# A nanobody against an actinomycete transposase

The nanobody covered a mostly nonpolar surface of a transposase from Actinomycetes. Aromatic and aliphatic side chains from strands, loops and a helix made up this patch, with a histidine and two arginines adding polar character. All structures and binding effects described here were computed, and none has been tested by experiment.

Target sequence: MSAHYSGSFWAATENDLVIYESRLELARLLFADFDASVRHIVAQPFLLRAEVDGDLRRHIPDYLLFTDAGPVVVDVKPRHRVARPENAFTFAWTQRTVESRGWRYEVSSEPHPKPFVWTKTADDILDTLAAYCSRINDSRH

Starting nanobody sequence: QVQLQESGGGLVQAGGSLRLSCAASGNTEETYLMGWYRQAPGKEREFVAAIYGEGPTSYADSVKGRFTISRDNAKNTVYLQMNSLKPEDTAVYYCASNLGEYWGQGTQVTVSS

Backbone model:
């Protein structure tokens, strides 16, 4: 097994590969691809630079989602690491920067980012899990 | 490291059209995300439109269907085509890169009744 948790996921939303660098990123990417309101997914979309308290800071968010309700910038971090001072500091100034432009910002730290109600069939399960299935072409709502 | 220069503003009657341009000079890696923002008197600067590379775009609800953002990478220039203009669109329009890491000086758009 590689020492890196990186790979590529075939996103139906993009009809192309999107990179991920952890299992948590893959999970978030899978749910974004499943979400009908998400129209585009961009990995590592841009470098943000900011001067915070006299220090120059840099950050590349994990994803940019183009949604029906506008753009969402997403950082992915395991819950036990979100509160670490270096991460909390970065997410705070990133949030301020993103939200000051009228965009939404999310730190995704959960294995289950949104409630999902299992009410149906193998097809529903495949749609939830099946980023790699070339014959499953539509995400469900 | 990036300079942005807007042009194309002016006075126009309601229902008219204008095309704004934003010429970027400097490192193209820092102009991949480009956007337009506007600030009307007495209001906060607000998002208008964004384009990522040559692909995805996003628009504020107030301008969807009337404004179109586009770019010409050969000229390193981003455009905002504004149609069906309303008096409410009167503002100073700013070009920005990377969520406002770099800003242009702004161009005035005035829409008269």
């Amino acid at each position: 097994m590689s020492a890196h948790y990186s790979g590529s996921f075939w996103a139906a939303t993009e009809n192309d590969l999107v990179i991920y660098e952890s299992r948590l990123e893959l999970a978030r990417l899978l749910f974004a691809d499943f979400d009908a309101s998400v129209r585009h997914i961009v990995a590592q979309p841009f470098l943000l630079r900011a001067e915070v308290d006299g220090d120059l800071r840099r950050h590349i968010p994990d994803y940019l989602l183009f949604t029906d309700a506008g753009p969402v910038v997403v950082d992915v971090k395991p819950r036990h690491r979100v509160a670490r001072p270096e991460n909390a500091f970065t997410f705070a100034w990133t949030q301020r920067t993103v939200e000051s432009r009228g965009w939404r910002y999310e730190v995704s730290s959960e294995p289950h980012p949104k409630p999902f109600v299992w009410t149906k069939t193998a097809d529903d399960i495949l749609d939830t899990l099946a980023a790699y299935c070339s014959r499953i072409n539509d995400s469900r709502h | 490291q990036v300079q942005l220069q807007e042009s194309g503003g002016g006075l126009v009657q309601a229902g008219g059209s204008l095309r704004l341009s934003c010429a970027a000079s400097g490192n193209t890696e820092e102009t991949y995300l480009m956007g337009w923002y506007r600030q009307a008197p007495g209001k906060e600067r607000e998002f208008v439109a964004a384009i990522y590379g040559e692909g995805p775009t996003s628009y504020a609800d107030s301008v969807k269907g009337r404004f179109t953002i586009s770019r010409d990478n050969a000229k390193n220039t981003v455009y905002l085509q504004m149609n069906s203009l309303k008096p409410e669109d009167t503002a100073v329009y700013y070009c920005a890169s990377n969520l406002g890491e770099y800003w242009g000086q702004g161009t005035q758009v005035t829409v008269s009744s």

Residues are numbered sequentially along each chain, without an antibody numbering scheme. In the starting model, the binder's L33, F47, A50 and L99 gathered around the target's W103, with L33 and L99 also reaching target F46. Binder Y52, P56 and S58 in CDR2 lay against target F66 and its neighbors. The binder's E30 and E101 formed salt bridges with target R49, while its framework residues Y37 and W103 rested on target R101.

Each variant carried one substitution in the binder and was compared with the baseline, the best design up to that point.

## CDR3 and CDR1 around the target's F46 and L47

When it came to L99M, predicted binding to the target stayed about where it was. Binder L99 in CDR3 had packed against the target's F46, L48, V98, R101 and W103, and its backbone had made a hydrogen bond to R101. Methionine preserved all of these contacts. It is nonpolar, flexible and close to leucine in volume, which probably let it fill the same space without adding anything. The baseline kept leucine.

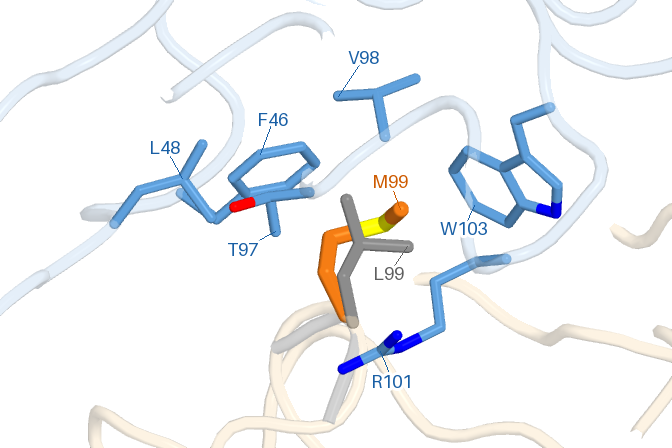
L99M beside target F46, L48, V98, R101 and W103, with the old side chain in gray, the new one in orange and target residues in blue. In every panel, a dashed line is a polar contact in that particular model; a bond that most other predictions lack is treated as absent in the text.

Per the model, E30N probably enhanced recognition of the target. The CDR1 glutamate had formed a salt bridge with target R49, whereas asparagine made a hydrogen bond to the backbone of target L47. A short, neutral amide suits an exposed stretch of backbone and costs less to strip of water than a carboxylate. Binder E101 also offered R49 a negative charge, so the one at position 30 may have been dispensable. E30N was carried forward as the baseline.

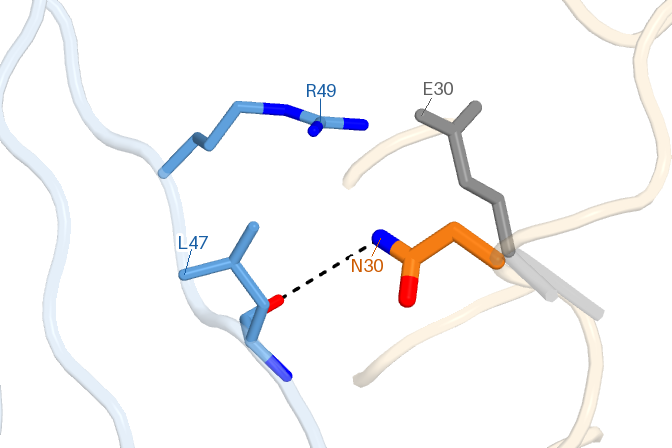
E30N with target L47 and R49.

Predicted binding by the N98L variant trailed that of the baseline by a wide margin. Binder N98 in CDR3 had also been hydrogen-bonded to the backbone of target L47. With leucine there, the model could not place the nanobody reliably, so no new contacts could be read. Leucine is similar to asparagine in shape but has no polar side-chain atoms, and it may have left a target backbone group covered without a partner. Asparagine was retained.

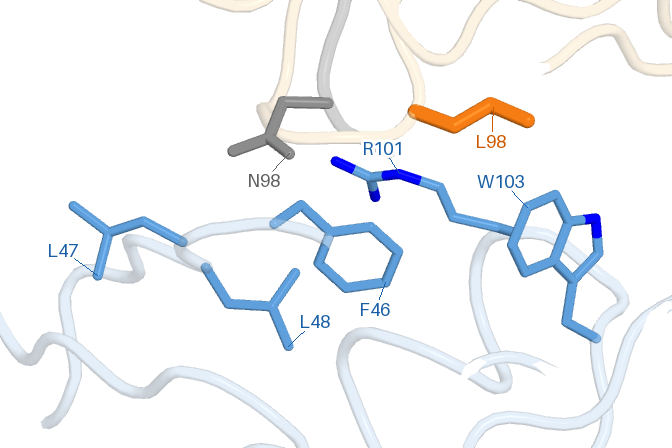
N98L near target F46, L47 and L48.

L99I was expected to weaken the complex with the target. In the current baseline, binder L99 touched target F46, L48, R101 and W103. Isoleucine lost L48, picked up V98 and kept the other contacts, including the backbone hydrogen bond to R101. Nearby, the backbone of binder G100 gained a hydrogen bond to target R101, while binder N30 lost its bond to target L47. Isoleucine branches closer to the backbone than leucine or methionine, which may have shifted the loop into a poorer fit. It was not adopted.

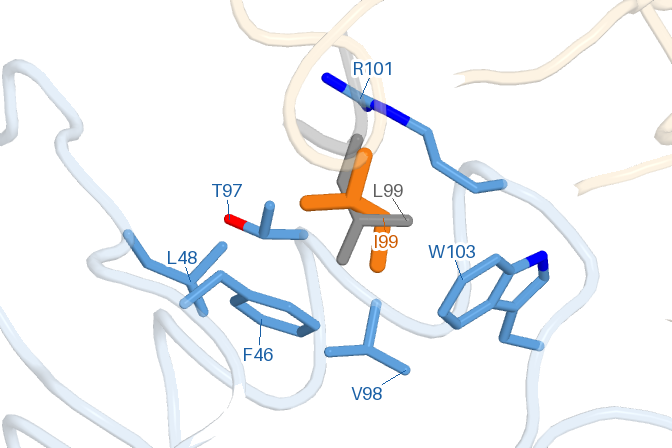
L99I among target F46, L48, V98, R101 and W103.

For L33V, the model's call was that binding was sharply down. Binder L33 in CDR1 had packed against the target's F46 and W103, and the valine variant had no dependable binding orientation. Valine is nonpolar too, but it is a carbon shorter and branches earlier. It probably could not reach both aromatic rings as leucine did. Leucine stayed in the baseline.

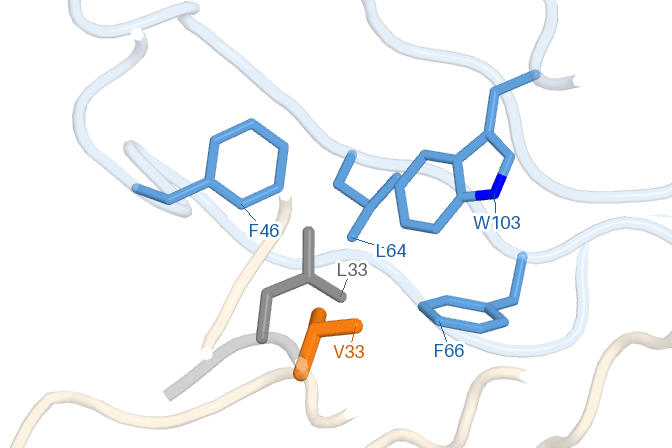
L33V with target F46, L64, F66 and W103.

## CDR2 beside the target's F66 and H40

The interaction made by the T57Y variant was predicted to keep roughly the strength of the baseline. Binder T57 had only grazed target F66, and the much larger tyrosine did no more, suggesting that this side chain lay mostly outside the interface. The hydrogen bond from binder N30 to target L47 disappeared with no clear penalty, so that bond alone was an uncertain guide to binding. Threonine was kept.

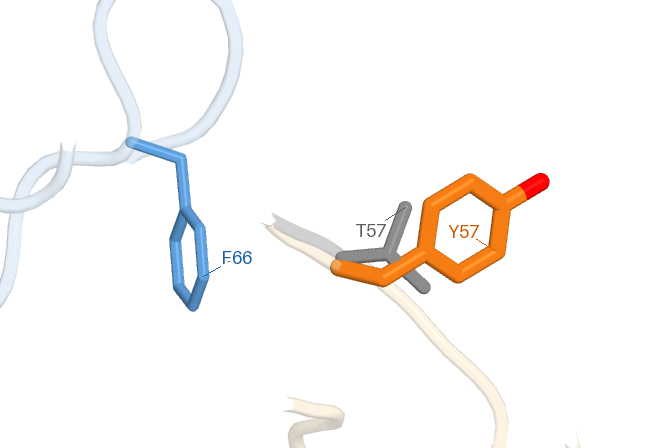
T57Y near target F66.

With P56Q, modeled binding to the target got much worse. Binder P56 had rested against the target's H40 and F66, and with glutamine no trustworthy complex emerged. Proline restricts the backbone and presents a compact nonpolar ring that sits well against flat side chains. The long, polar glutamine offers neither feature, and either loss could have mattered. The substitution was dropped.

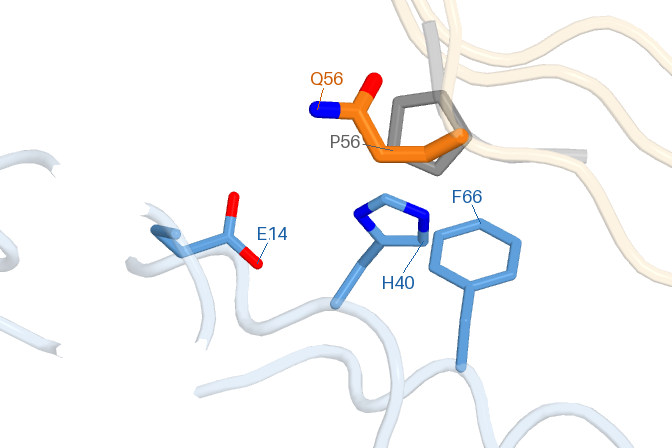
P56Q with target E14, H40 and F66.

## CDR3 along the target's F46 to L48

According to the model, N98Q probably impaired recognition of the target. Where the binder's asparagine had made a hydrogen bond to the backbone of target L47, glutamine only brushed F46, L47 and L48. Binder N30 lost its bond to L47 as well. The amide was still present, but an extra methylene apparently carried it out of position. Together with N98L, this suggested that the site needed a side chain both polar and short, and N98 remained.

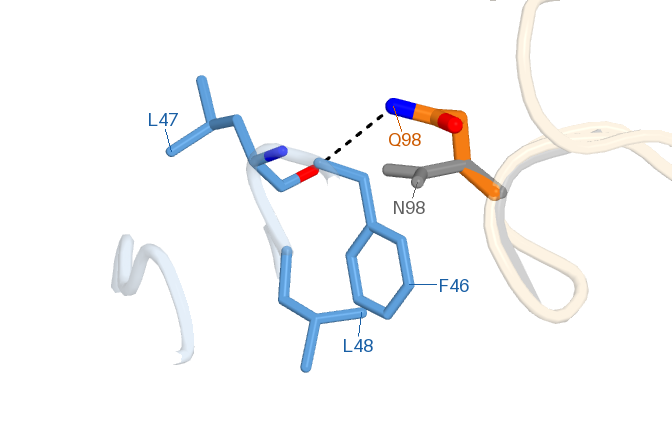
N98Q alongside target F46, L47 and L48.

Binding by the L99Y variant was computed to fall far behind that of the baseline. Binder L99 had been nestled among target F46, L48, R101 and W103, but the tyrosine variant did not settle into a credible binding position. A rigid ring tipped with a hydroxyl was probably too much for this space. With methionine tolerated and isoleucine predicted to bind less well, the site appeared to select for shape as well as nonpolar character. Leucine was again retained.

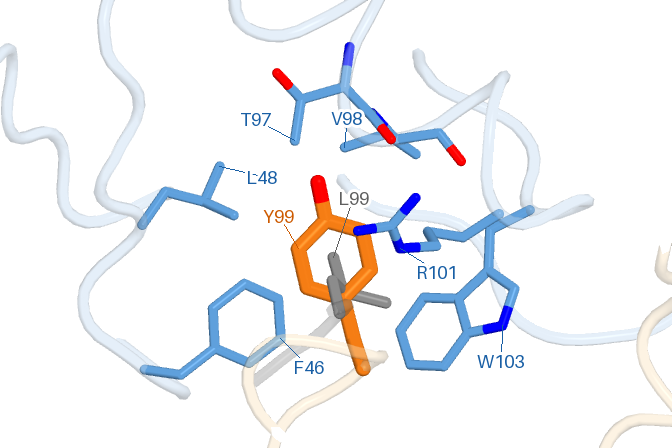
L99Y among target F46, L48, V98, R101 and W103.

## CDR2 over the target's H40, V42 and P45

Y52S was expected to weaken the complex severely. Binder Y52 in CDR2 had packed against target V42, P45 and F66 and made a hydrogen bond to the backbone of P45. With serine, the nanobody's placement became too uncertain to assign contacts. Serine keeps a hydroxyl but offers almost no nonpolar surface, so it may have had too little to pack against this part of the target. It was not carried forward.

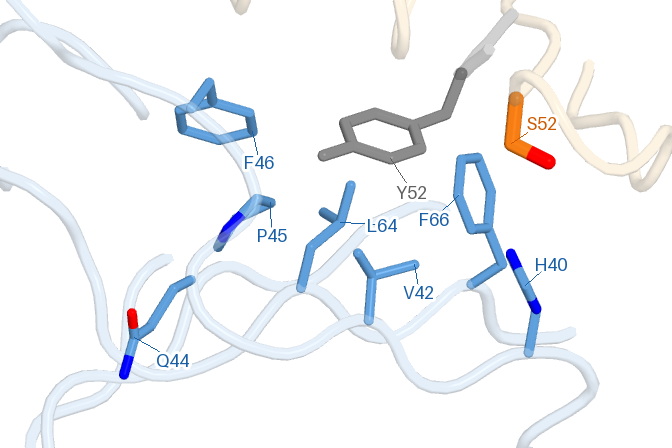
Y52S with target H40, V42, P45 and F66.

The call for Y52F was that predicted binding was down. Phenylalanine kept the binder tyrosine's packing against target V42, P45 and F66, but lost the hydrogen bond to the P45 backbone. The two residues differ only by a hydroxyl, so that bond was the likely source of the difference. Packing alone seemed to serve this position less well than packing combined with a polar contact, and the baseline kept tyrosine.

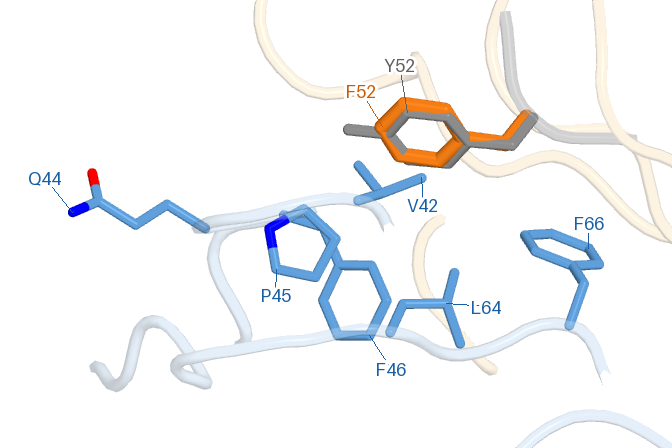
Y52F with target V42, P45 and F66.

The interaction made by the P56V variant lost strength against the baseline in the model. Valine still touched target H40 and F66, as the binder's proline had. Two hydrogen bonds to the target backbone disappeared elsewhere, one from binder N30 to L47 and one from binder K64 to D68. A compact nonpolar side chain could evidently supply the local contacts, but without proline's constraint the loop may have seated the nanobody differently. Proline stayed.

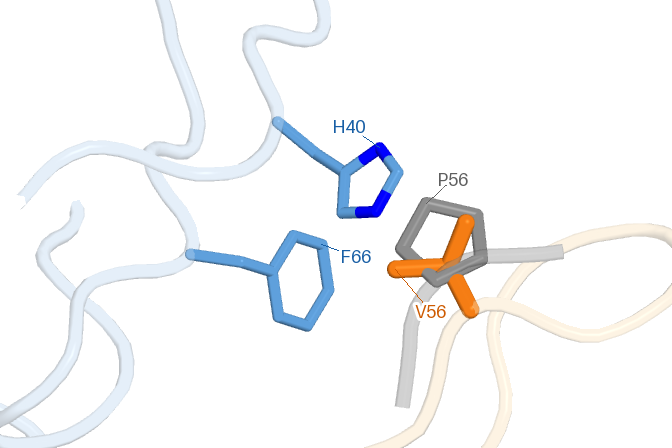
P56V against target H40 and F66.

## CDR1 against the target's F46 and W103

When it came to L33Y, predicted binding got far worse. The binder's leucine had fitted against target F46 and W103, while the tyrosine variant yielded no convincing arrangement of the two proteins. Aromatic neighbors do not guarantee room for another ring, and crowding was a plausible cause. Since the smaller valine had also fared badly, position 33 seemed closely matched to leucine, which was kept.

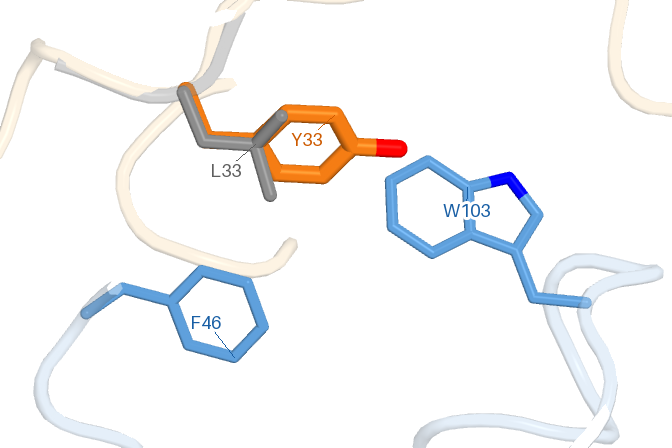
L33Y, laid onto the earlier design's pose, with target F46 and W103.

## CDR2 and CDR3 at the target's H40 and R49

Per the model, P56G probably impaired recognition of the target severely. Binder P56 had contacted target H40 and F66, and the glycine variant could not be positioned with confidence. Glycine removes the side chain and gives the backbone its greatest freedom. Valine, the only nonpolar side chain tried in place of proline, had done the least harm, suggesting that both packing and rigidity contributed. The baseline was unchanged.

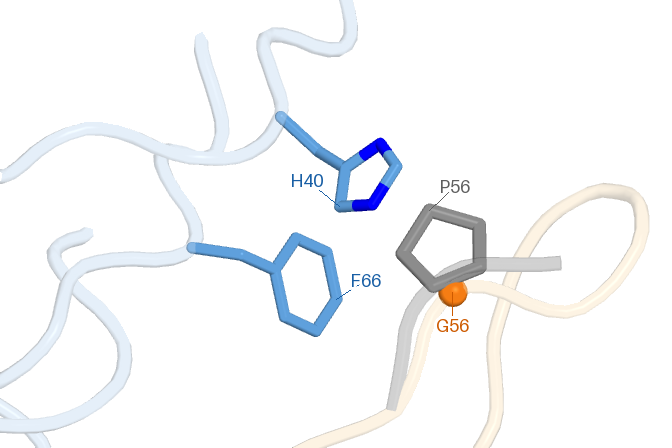
P56G, laid onto the earlier design's pose, with target H40 and F66.

Predicted binding by the E101D variant trailed that of the baseline. Binder E101 in CDR3 had both formed a salt bridge with target R49 and packed against it. Aspartate kept the salt bridge but lost the packing. Charge was therefore probably only part of the contribution, with glutamate's extra methylene giving it better reach along the arginine. Glutamate was retained.

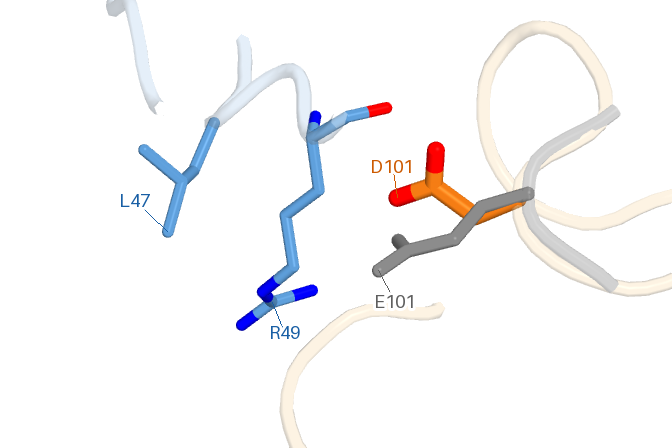
E101D with target L47 and R49.

Y52T was expected to strengthen the complex with the target. Binder Y52 had packed against target V42, P45 and F66 and bonded to the P45 backbone. Threonine kept F66 but otherwise turned to target H40, packing against it and forming a hydrogen bond.

The surrounding interface shifted too. Binder Y32 gained contact with target V42, binder F47 with target P71, and binder E54 with target H40. Binder P56 lost contact with target F66, and binder N30 and N98 both lost their hydrogen bonds to target L47. Threonine's methyl group and branched shape may have supported a new fit that serine could not, although the contacts did not fully explain so large a gap between similar residues. Y52T became the baseline.

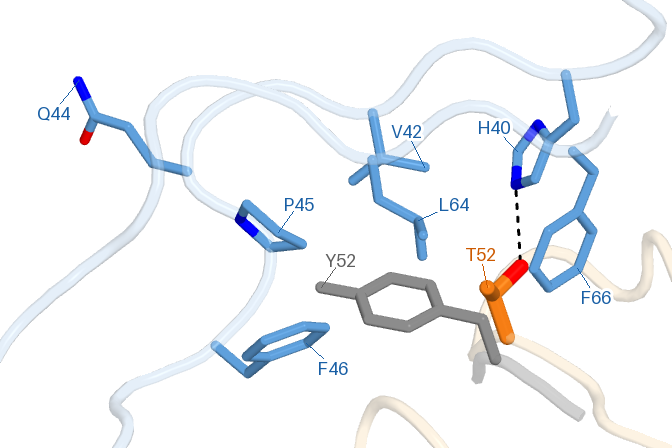
Y52T with target H40, V42, P45 and F66.

## The resulting interface

The best design overall combined E30N and Y52T. It was predicted to bind better than the starting nanobody, and its interface was modeled with confidence.

Final nanobody sequence: QVQLQESGGGLVQAGGSLRLSCAASGNTENTYLMGWYRQAPGKEREFVAAITGEGPTSYADSVKGRFTISRDNAKNTVYLQMNSLKPEDTAVYYCASNLGEYWGQGTQVTVSS

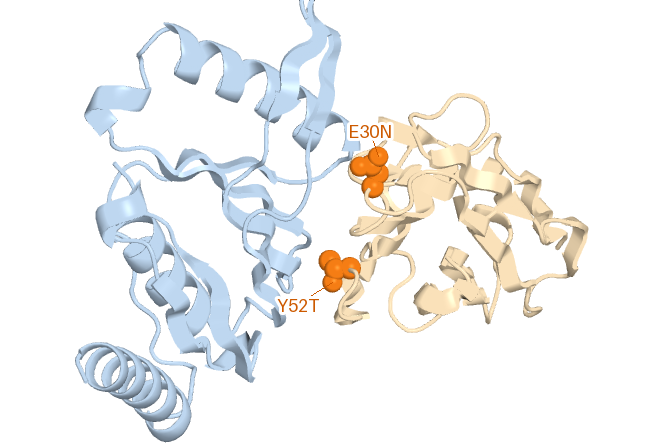
The whole final complex, with the target in pale blue, the binder in pale orange and the side chains that differ from the start as orange spheres.

## What this target wants from a binder

The predictions favored closely fitting aliphatic side chains against the target's F46 and W103. Leucine did best at binder position 33, and leucine or methionine at 99. Tyrosine or branching next to the backbone was disfavored at both. Binder Y37, F47, A50, S58 and W103 supplied further packing but were never varied.

Near target H40 and F66, the models favored proline at binder position 56 and a side chain able both to pack and to hydrogen-bond at 52. Threonine led there, followed by tyrosine and then phenylalanine. Serine at 52 and glycine or glutamine at 56 were the choices to avoid, while tyrosine at 57 made little difference.

Along target L47 and R49, the predictions preferred asparagine at binder positions 30 and 98 and glutamate at 101. Those preferences were established before Y52T, after which neither asparagine bonded to L47, N98 packed against target F46 instead, and E101 kept only its salt bridge. Overall, the models favored precise side-chain length and shape over added bulk or an additional salt bridge.